# A nanobody against a Methanolobus lambda recombination protein

The target is a lambda recombination protein from Methanolobus sp., or possibly one domain of it. The site is a mostly helical surface with a short stretch of loop, and the binder is a 121-residue nanobody (VHH).

Target sequence: MNPIFLGRIEHGKLILDSPDRFRVLLSRYEGQPVEVVVRKKKSQRSILQNRAYFGIAVKILCLHTGFNREEMHDALKQKFASRVDEKTGLTIIESTADMDTVRFCQYYEDIQRWAIEFLGVYIPDPNEPPMFEL

Starting nanobody: QVQLVESGGGLVQAGGSLRLSCAASGFTFSDYVPHWYRQAPGKEREWVAAIKRSTGIAHYADSVKGRFTISRDNAKNTVYLQMNSLKPEDTAVYYCNVLYVDLYLDVEQYWGQGTQVTVSS

Structure prediction before any mutation:
């Protein structure tokens, strides 16, 4: 796996968390052309949050709606994790993998409220056991 | 006009069997996911079973798994619940429900009026 170096951008400058480790990498490639990729840090959601979302919420909803896993996930993102881009008028779908913990909890709660209100379906909190085998 | 009409309820001795039917009219039945629910006196309504519209794969609450079978007949616009090895705790009003959810998560569902099932000990 290629190593990932974490950091932040402050006032247009890249501030690395591990600058010495990065310098060691640079020395390996001395005199060679390289590619540099800077991208927004992906969310590091807990294994429990991923288990609850796909293993509980999506699965329960698939049982009730008849959607497969991919259809259910896409529809949920379209409804609860989308925005309209002001410049283009196009719908932008937020990646659930890029959500931080707070944003993911809000997303999960939106799904729980919708399921109760419109389907009458109870979706457990992430640490709550499901009512039946999934 | 949309209608769901349950039938087949009644009084049965423990260990016996009943077959519930839910006849649908006024909509495209094949587009909906049928469900059965039940409600015992003084208790909240409880989900019992569902059957997927496309694959025919059925799912059940743990309390009825192995004893109840949901099925559908799209040509007759009817969903069934075969209930075997009935227990007194299965006593409830059983409701038919059909559910449609589109890709935008807009929900359309209909409920029957219910049919009483009473299992004597």
């Amino acid at each position: 796996m290629n190593p990932i170096f974490l950091g932040r951008i402050e006032h247009g400058k890249l501030i690395l968390d591990s600058p010495d480790r990065f310098r060691v990498l640079l020395s390996r490639y001395e005199g060679q052309p390289v590619e540099v990729v800077v991208r927004k840090k992906k969310s590091q959601r807990s294994i429990l949050q991923n288990r609850a979302y796909f293993g509980i919420a999506v699965k329960i909803l698939c049982l009730h709606t008849g959607f497969n896993r991919e259809e259910m996930h896409d529809a949920l993102k379209q409804k609860f994790a989308s925005r309209v881009d002001e410049k283009t008028g196009l719908t932008i779908i937020e990646s659930t993998a890029d959500m931080d913990t707070v944003r993911f909890c809000q997303y999960y709660e939106d799904i729980q409220r919708w399921a109760i209100e419109f389907l009458g379906v109870y979706i457990p909190d992430p640490n709550e056991p499901p009512m039946f085998e999934l | 006009q949309v209608q769901l009409v349950e039938s087949g309820g009644g009084l049965v001795q423990a260990g016996g069997s009943l077959r519930l039917s839910c006849a649908a009219s006024g909509f495209t039945f094949s587009d909906y996911v049928p469900h059965w629910y039940r409600q015992a006196p003084g208790k909240e309504r409880e989900w019992v079973a569902a059957i997927k519209r496309s694959t025919g794969i059925a799912h059940y609450a743990d309390s009825v798994k192995g004893r109840f079978t949901i099925s559908r007949d799209n040509a007759k616009n009817t969903v069934y619940l075969q209930m075997n090895s009935l227990k007194p705790e299965d006593t409830a009003v059983y409701y038919c429900n059909v559910l449609y959810v589109d890709l935008y998560l807009d929900v359309e569902q209909y409920w029957g009026q219910g049919t009483q099932v009473t299992v004597s000990s």

All structures and changes in binding here come from a computer model's assessment of predicted interfaces, not from measurement. Residues are numbered sequentially along each chain, without an antibody numbering scheme. Each variant is built on and compared with the parent, the best design up to that point.

## CDR3 near Thr65 and Trp114

The first mutation is Val101Asp, in the binder's CDR3, where the valine packs against target Thr65 and Trp114. The variant underperforms in silico, and the model cannot place it on the target with confidence. A likely reason is the cost of stripping water from a carboxylate to set it against an aromatic ring.

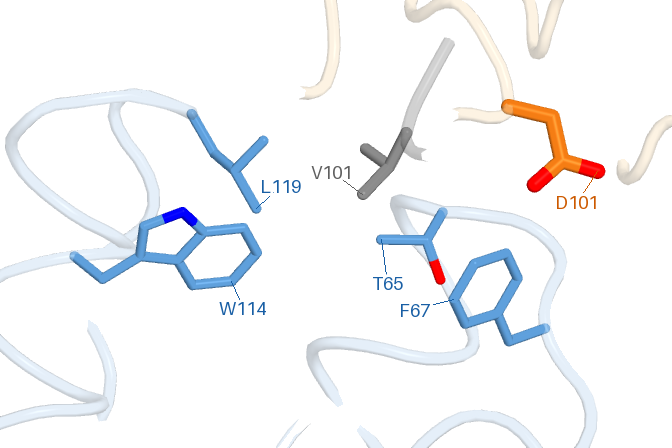
Val101Asp is overlaid on the parent's pose near Thr65, Phe67, Trp114 and Leu119, with the old side chain gray, the new one orange and target residues blue. In every panel, a dashed line is a polar contact in that particular model; only those that persist from model to model count as bonds in the text.

Val101Thr changes the same valine, keeping its branched shape but replacing a methyl with a hydroxyl. This is predicted to be harmful, and no reliable pose emerges. Since both a charged and a neutral polar residue fall short, the spot seems to call for a nonpolar side chain.

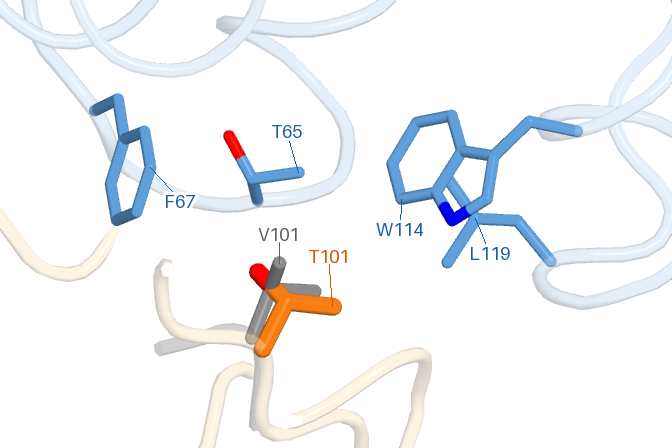
Val101Thr is overlaid on the parent's pose, with target Thr65, Phe67, Trp114 and Leu119.

## CDR1 beside His64

His35Leu replaces a CDR1 histidine that lies against target His64 and hydrogen-bonds to its backbone. In silico the variant underperforms, with its binding mode left uncertain. Leucine can pack, but its side chain forms no hydrogen bonds, so it may leave a polar group on the target without a partner.

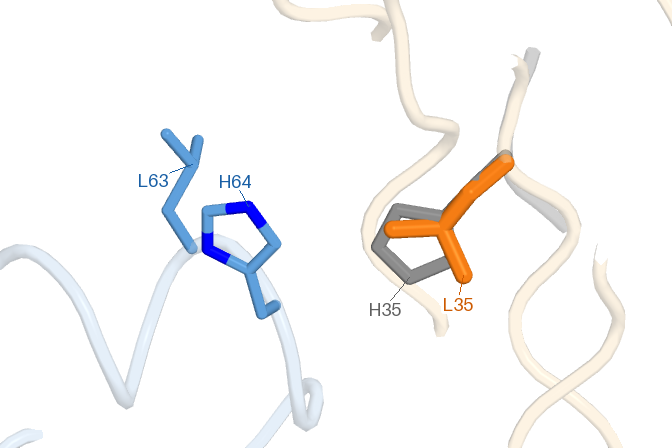
His35Leu is shown with target Leu63 and His64.

Val33Thr alters a nearby CDR1 residue that only grazes target His64 and Thr65. The mutation is predicted to be harmful and yields no trustworthy pose. Such light contacts do not explain the result, though the valine might help shape the loop.

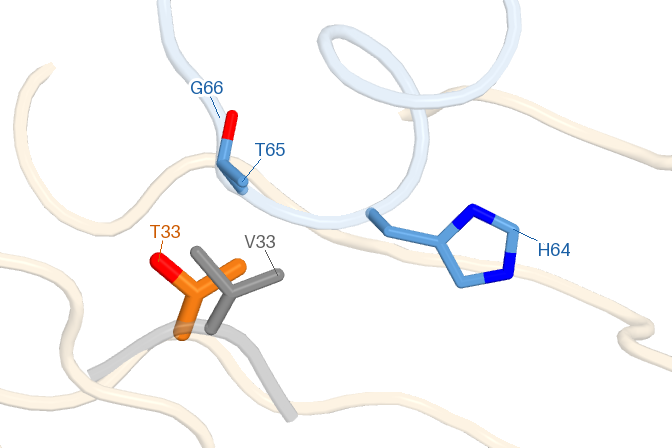
Val33Thr is shown with target His64, Thr65 and Gly66.

## CDR3 along Leu119, Trp114 and Lys79

Leu99Ser shortens a CDR3 side chain that rests on target Leu119. The variant underperforms the parent in silico and has no dependable pose. Serine is small and polar, so it probably gives up the hydrophobic contact between the leucines.

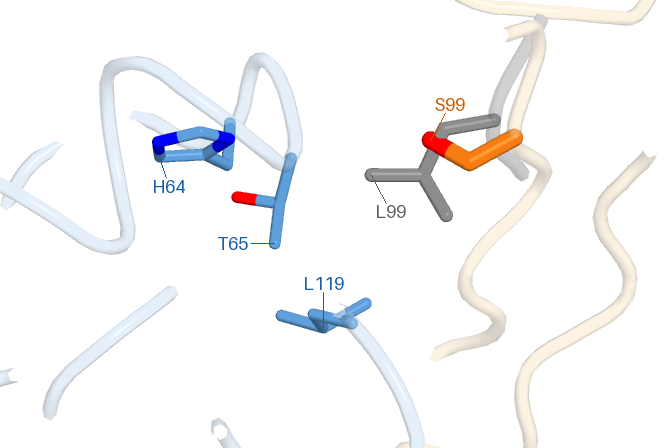
Leu99Ser is shown with target His64, Thr65 and Leu119.

Val107Leu lengthens the CDR3 residue that meets target Trp114, Phe118 and Leu119. The prediction is that it is harmful, and the complex is no longer modelled with confidence. Both residues are hydrophobic, which points to shape: valine branches at the beta carbon, next to the backbone, while leucine branches farther out.

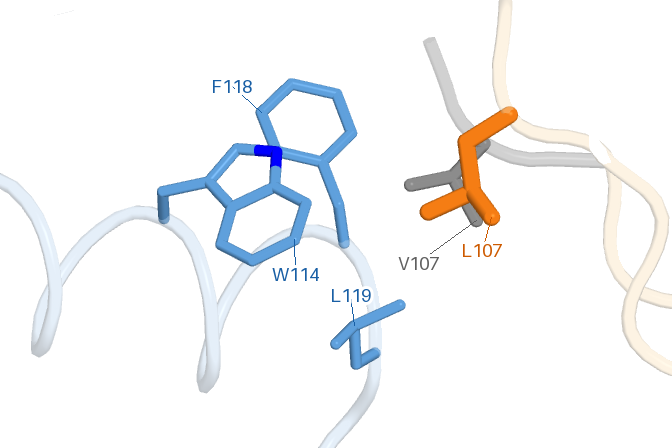
Val107Leu is overlaid on the parent's pose, with target Trp114, Phe118 and Leu119.

Val33Ile+Leu105Trp enlarges two binder residues. Val33 skims target His64 and Thr65, while Leu105 in CDR3 nestles among Ala75, Leu76, Lys79 and Trp114 and hydrogen-bonds to Trp114 through its backbone. The pair underperforms in silico, without a credible pose. Tryptophan may be too bulky for that pocket, but the effects of the two mutations cannot be separated.

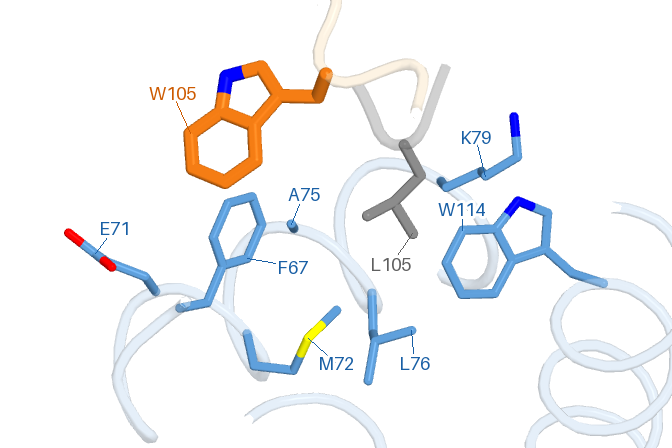
Leu105Trp is overlaid on the parent's pose, with target Phe67, Glu71, Met72, Ala75, Leu76, Lys79 and Trp114.

Leu105Val puts a smaller residue in that same pocket between target Ala75, Leu76, Lys79 and Trp114. It is predicted to be harmful, and the nanobody's placement becomes uncertain. Valine keeps the nonpolar character but probably lacks the reach and shape to fill the space as leucine does.

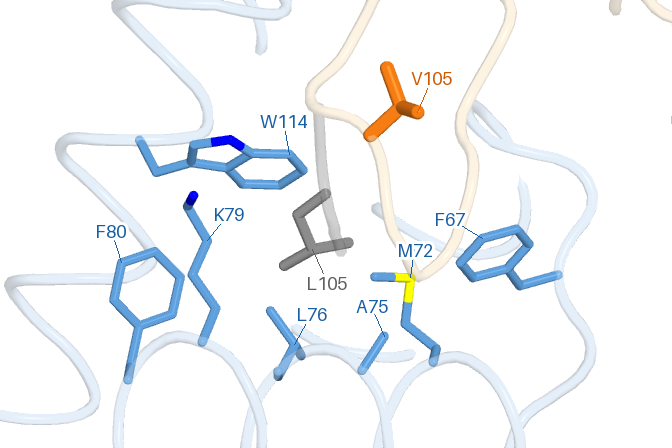
Leu105Val is overlaid on the parent's pose, with target Phe67, Met72, Ala75, Leu76, Lys79, Phe80 and Trp114.

## CDR2 at the Gly66 loop

Lys52His changes a CDR2 lysine that makes only glancing contact with target Cys62 and Gly66. The variant outperforms the parent in silico and takes its place. His52 packs on Gly66 and hydrogen-bonds to its backbone. Glycine leaves the main chain exposed, and a compact ring with polar nitrogens plausibly fits it better than a long, flexible lysine.

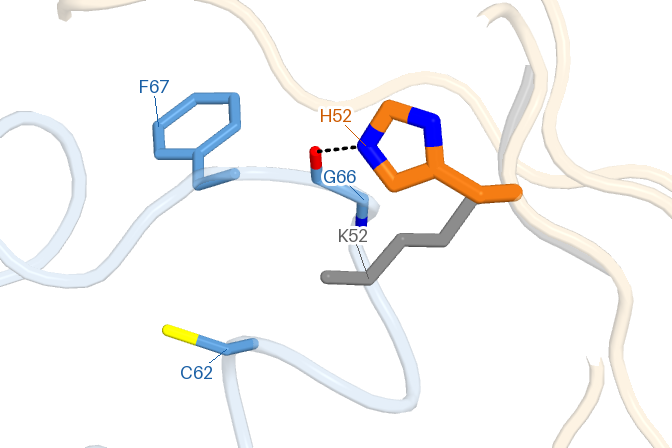
Lys52His is shown with target Cys62, Gly66 and Phe67.

## CDR3 from Phe118 to Lys79

Val107Ile adds a carbon to the valine, which in this parent lies against target Phe118 and Leu119. It is predicted to be harmless, with no clear gain, so the parent keeps valine. Ile107 holds those contacts and also reaches Trp114. Isoleucine shares valine's beta branch, which may be why it is tolerated where leucine is not.

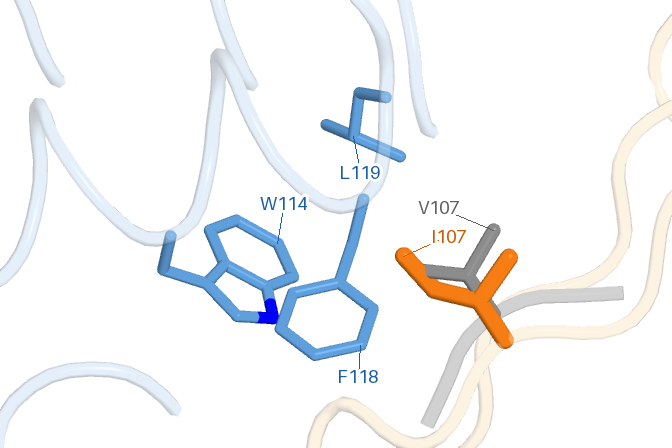
Val107Ile is shown with target Trp114, Phe118 and Leu119.

Leu99Val+Leu105Trp mutates both the leucine that now touches target His64 and Leu119 and the one seated among Ala75, Leu76, Lys79 and Trp114. In silico this variant underperforms by a wide margin, and no convincing pose is found. Valine could leave a gap while tryptophan crowds its pocket. Both variants carrying Trp105 lose ground, but neither tests it alone.

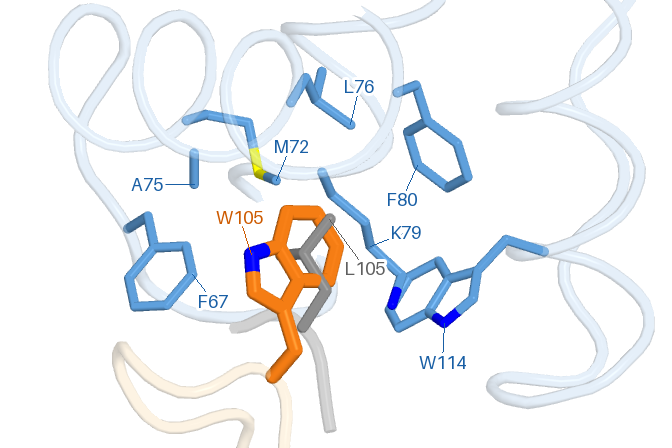
Leu105Trp is shown with target Phe67, Met72, Ala75, Leu76, Lys79, Phe80 and Trp114.

Tyr104Arg replaces a CDR3 tyrosine that just brushes target Lys79. The mutation is predicted to be helpful and is carried forward. Arg104 is likewise only in faint contact with Lys79, while the neighboring binder Leu105 gains packing on target Met72. The loop may settle a little differently, but the arginine's own contacts do not account for the gain.

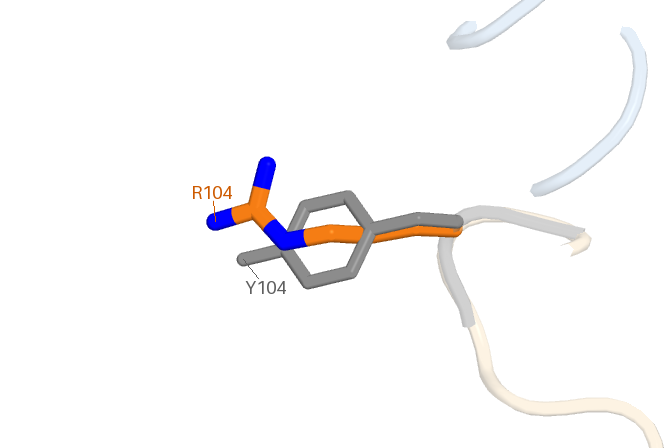
Tyr104Arg is shown with no target residue close enough to be drawn.

## CDR2, CDR3 and CDR1 around Leu63 and Phe67

In Ala50Val+Leu103Lys, the CDR2 alanine lightly touches target Leu63 and the CDR3 leucine packs against target Phe67. Together the mutations outperform the parent in silico, and both are kept. Val50 sits at the fringe of Leu63 and His64, and Lys103 only skims Phe67 and Ala75.

Elsewhere, binder His35 gains a hydrogen bond to target His64, while binder Asp62 loses its packing on target Phe132 and its hydrogen bond to the Glu133 backbone. Valine may fill space near Leu63, and lysine may suit a partly exposed position, but neither can be credited alone.

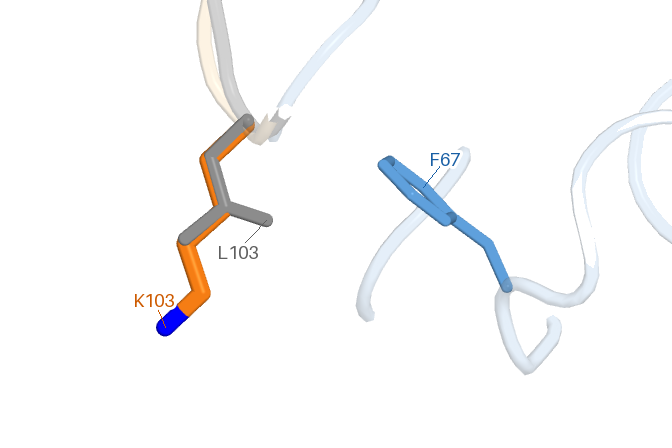
Leu103Lys is shown with target Phe67.

Pro34Gly changes a CDR1 residue with no persistent contact with the target. Predicted to be helpful, this variant becomes the parent. Gly34 makes no steady contact either, but the interface around it shifts. Binder Trp47 now packs on target Leu63, His52 hydrogen-bonds to the Leu63 backbone, and Leu99 packs on target Thr65.

In exchange, binder His35 loses its recently gained hydrogen bond to His64, and binder Arg53 loses one to the Thr65 backbone. The benefit is presumably indirect: removing proline's rigid ring may let the neighboring residues seat themselves better.

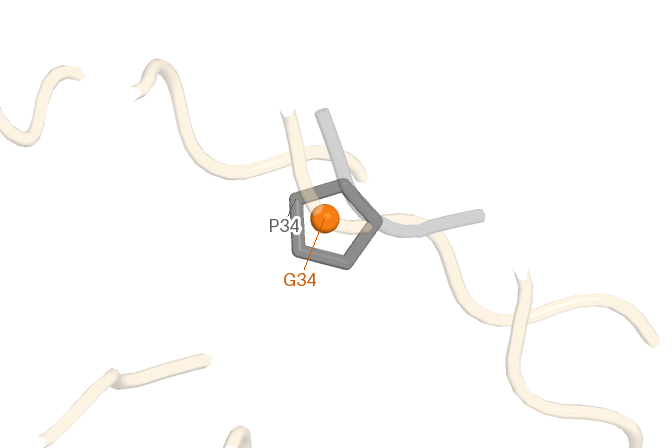
Pro34Gly is shown with no target residue near enough to be drawn.

## The Trp114 patch and His64

Leu105Tyr+Val107Arg alters the binder leucine held by target Ala75, Leu76, Lys79 and Trp114, along with the valine on Trp114, Phe118 and Leu119. The combination is predicted to be very harmful, and the model finds no secure pose. A larger ring in the pocket and a charge on the hydrophobic patch are both plausible causes, and this variant cannot distinguish them.

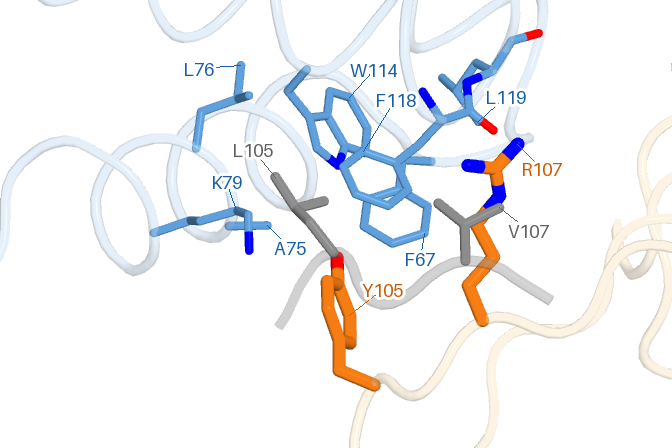
Leu105Tyr+Val107Arg is overlaid on the parent's pose, with target Phe67, Ala75, Leu76, Lys79, Trp114, Phe118 and Leu119.

His35Lys replaces the CDR1 histidine that packs on target His64 and hydrogen-bonds to its backbone. The change is predicted to be harmless but brings no advantage, and the parent retains histidine. Lys35 forms a hydrogen bond to His64, although the packing is gone. Set beside the earlier leucine variant, this suggests that hydrogen bonding matters more here than the ring itself.

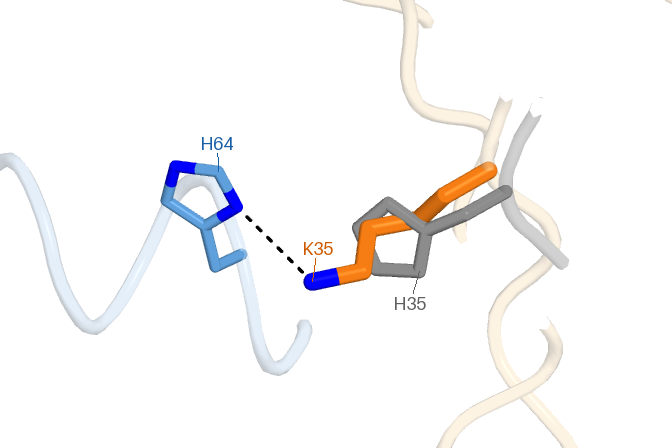
His35Lys is shown with target His64.

Leu105Ile swaps in an isomer of the leucine that fits among target Ala75, Leu76, Lys79 and Trp114. It heavily underperforms in silico and is not kept. Ile105 preserves the backbone hydrogen bond to Trp114 and still packs on Ala75, Lys79 and Trp114, but it trades Leu76 for Phe80. Binder Leu99 also loses its contact with target Thr65. As with valine here, a branch next to the backbone seems to suit the pocket poorly, and it may displace the rest of CDR3.

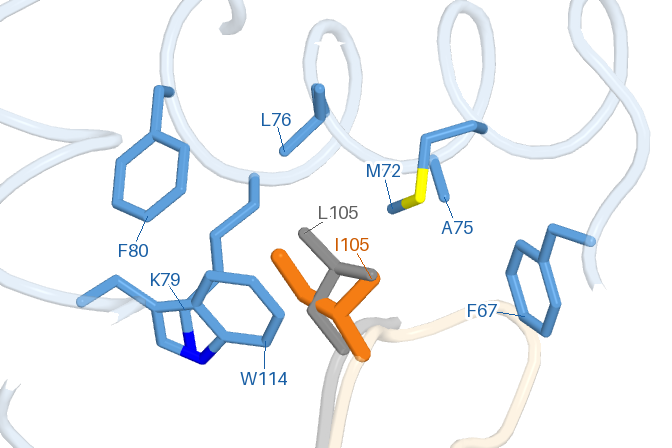
Leu105Ile is shown with target Phe67, Met72, Ala75, Leu76, Lys79, Phe80 and Trp114.

## The whole interface

The best design overall carries Pro34Gly+Ala50Val+Lys52His+Leu103Lys+Tyr104Arg. It far outperforms the starting nanobody in silico, and its interface is predicted with confidence.

Final nanobody: QVQLVESGGGLVQAGGSLRLSCAASGFTFSDYVGHWYRQAPGKEREWVAVIHRSTGIAHYADSVKGRFTISRDNAKNTVYLQMNSLKPEDTAVYYCNVLYVDKRLDVEQYWGQGTQVTVSS

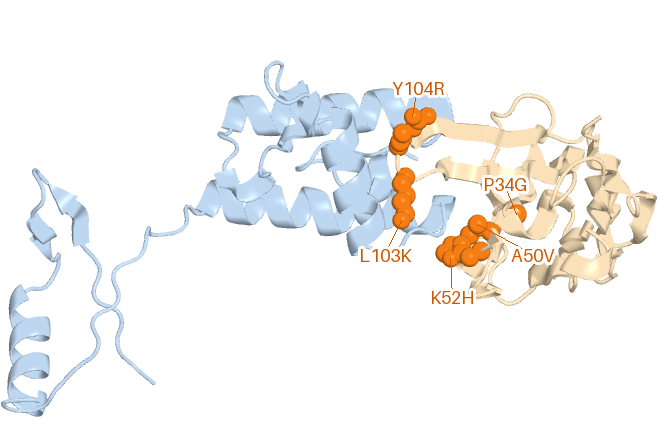
The final complex is shown with the target pale blue, the binder pale orange and the side chains that differ from the start as orange spheres.

## What the target wants from a binder

The predictions favor a closely fitted, hydrophobic CDR3. Binder Leu105 fills the pocket formed by target Ala75, Leu76, Lys79 and Trp114, and no replacement tried matches it. Position 107 does best with beta-branched valine or isoleucine against Trp114, Phe118 and Leu119. Leu99 covers target Thr65 and Leu119, while Val101 lies on Thr65 and Phe67. Binder Gln109 adds a hydrogen bond to the Phe118 backbone, though it is never varied.

Along target Leu63 to Gly66, the model favors hydrogen-bonding side chains: histidine or lysine at binder position 35 to engage His64, and histidine at 52, which ends up bonded to the Leu63 backbone and packed on Gly66. Binder Trp47, Val50 and His59 pack around Leu63. At the margins, Gly34 and Arg104 are favored, as is Lys103 in combination with Val50.

The predictions argue against polar residues at binder positions 99 and 101, leucine at 35 or 107, threonine at 33, and beta-branched residues at 105. Aromatics at 105 and arginine at 107 also look unfavorable, although they appear only alongside other mutations.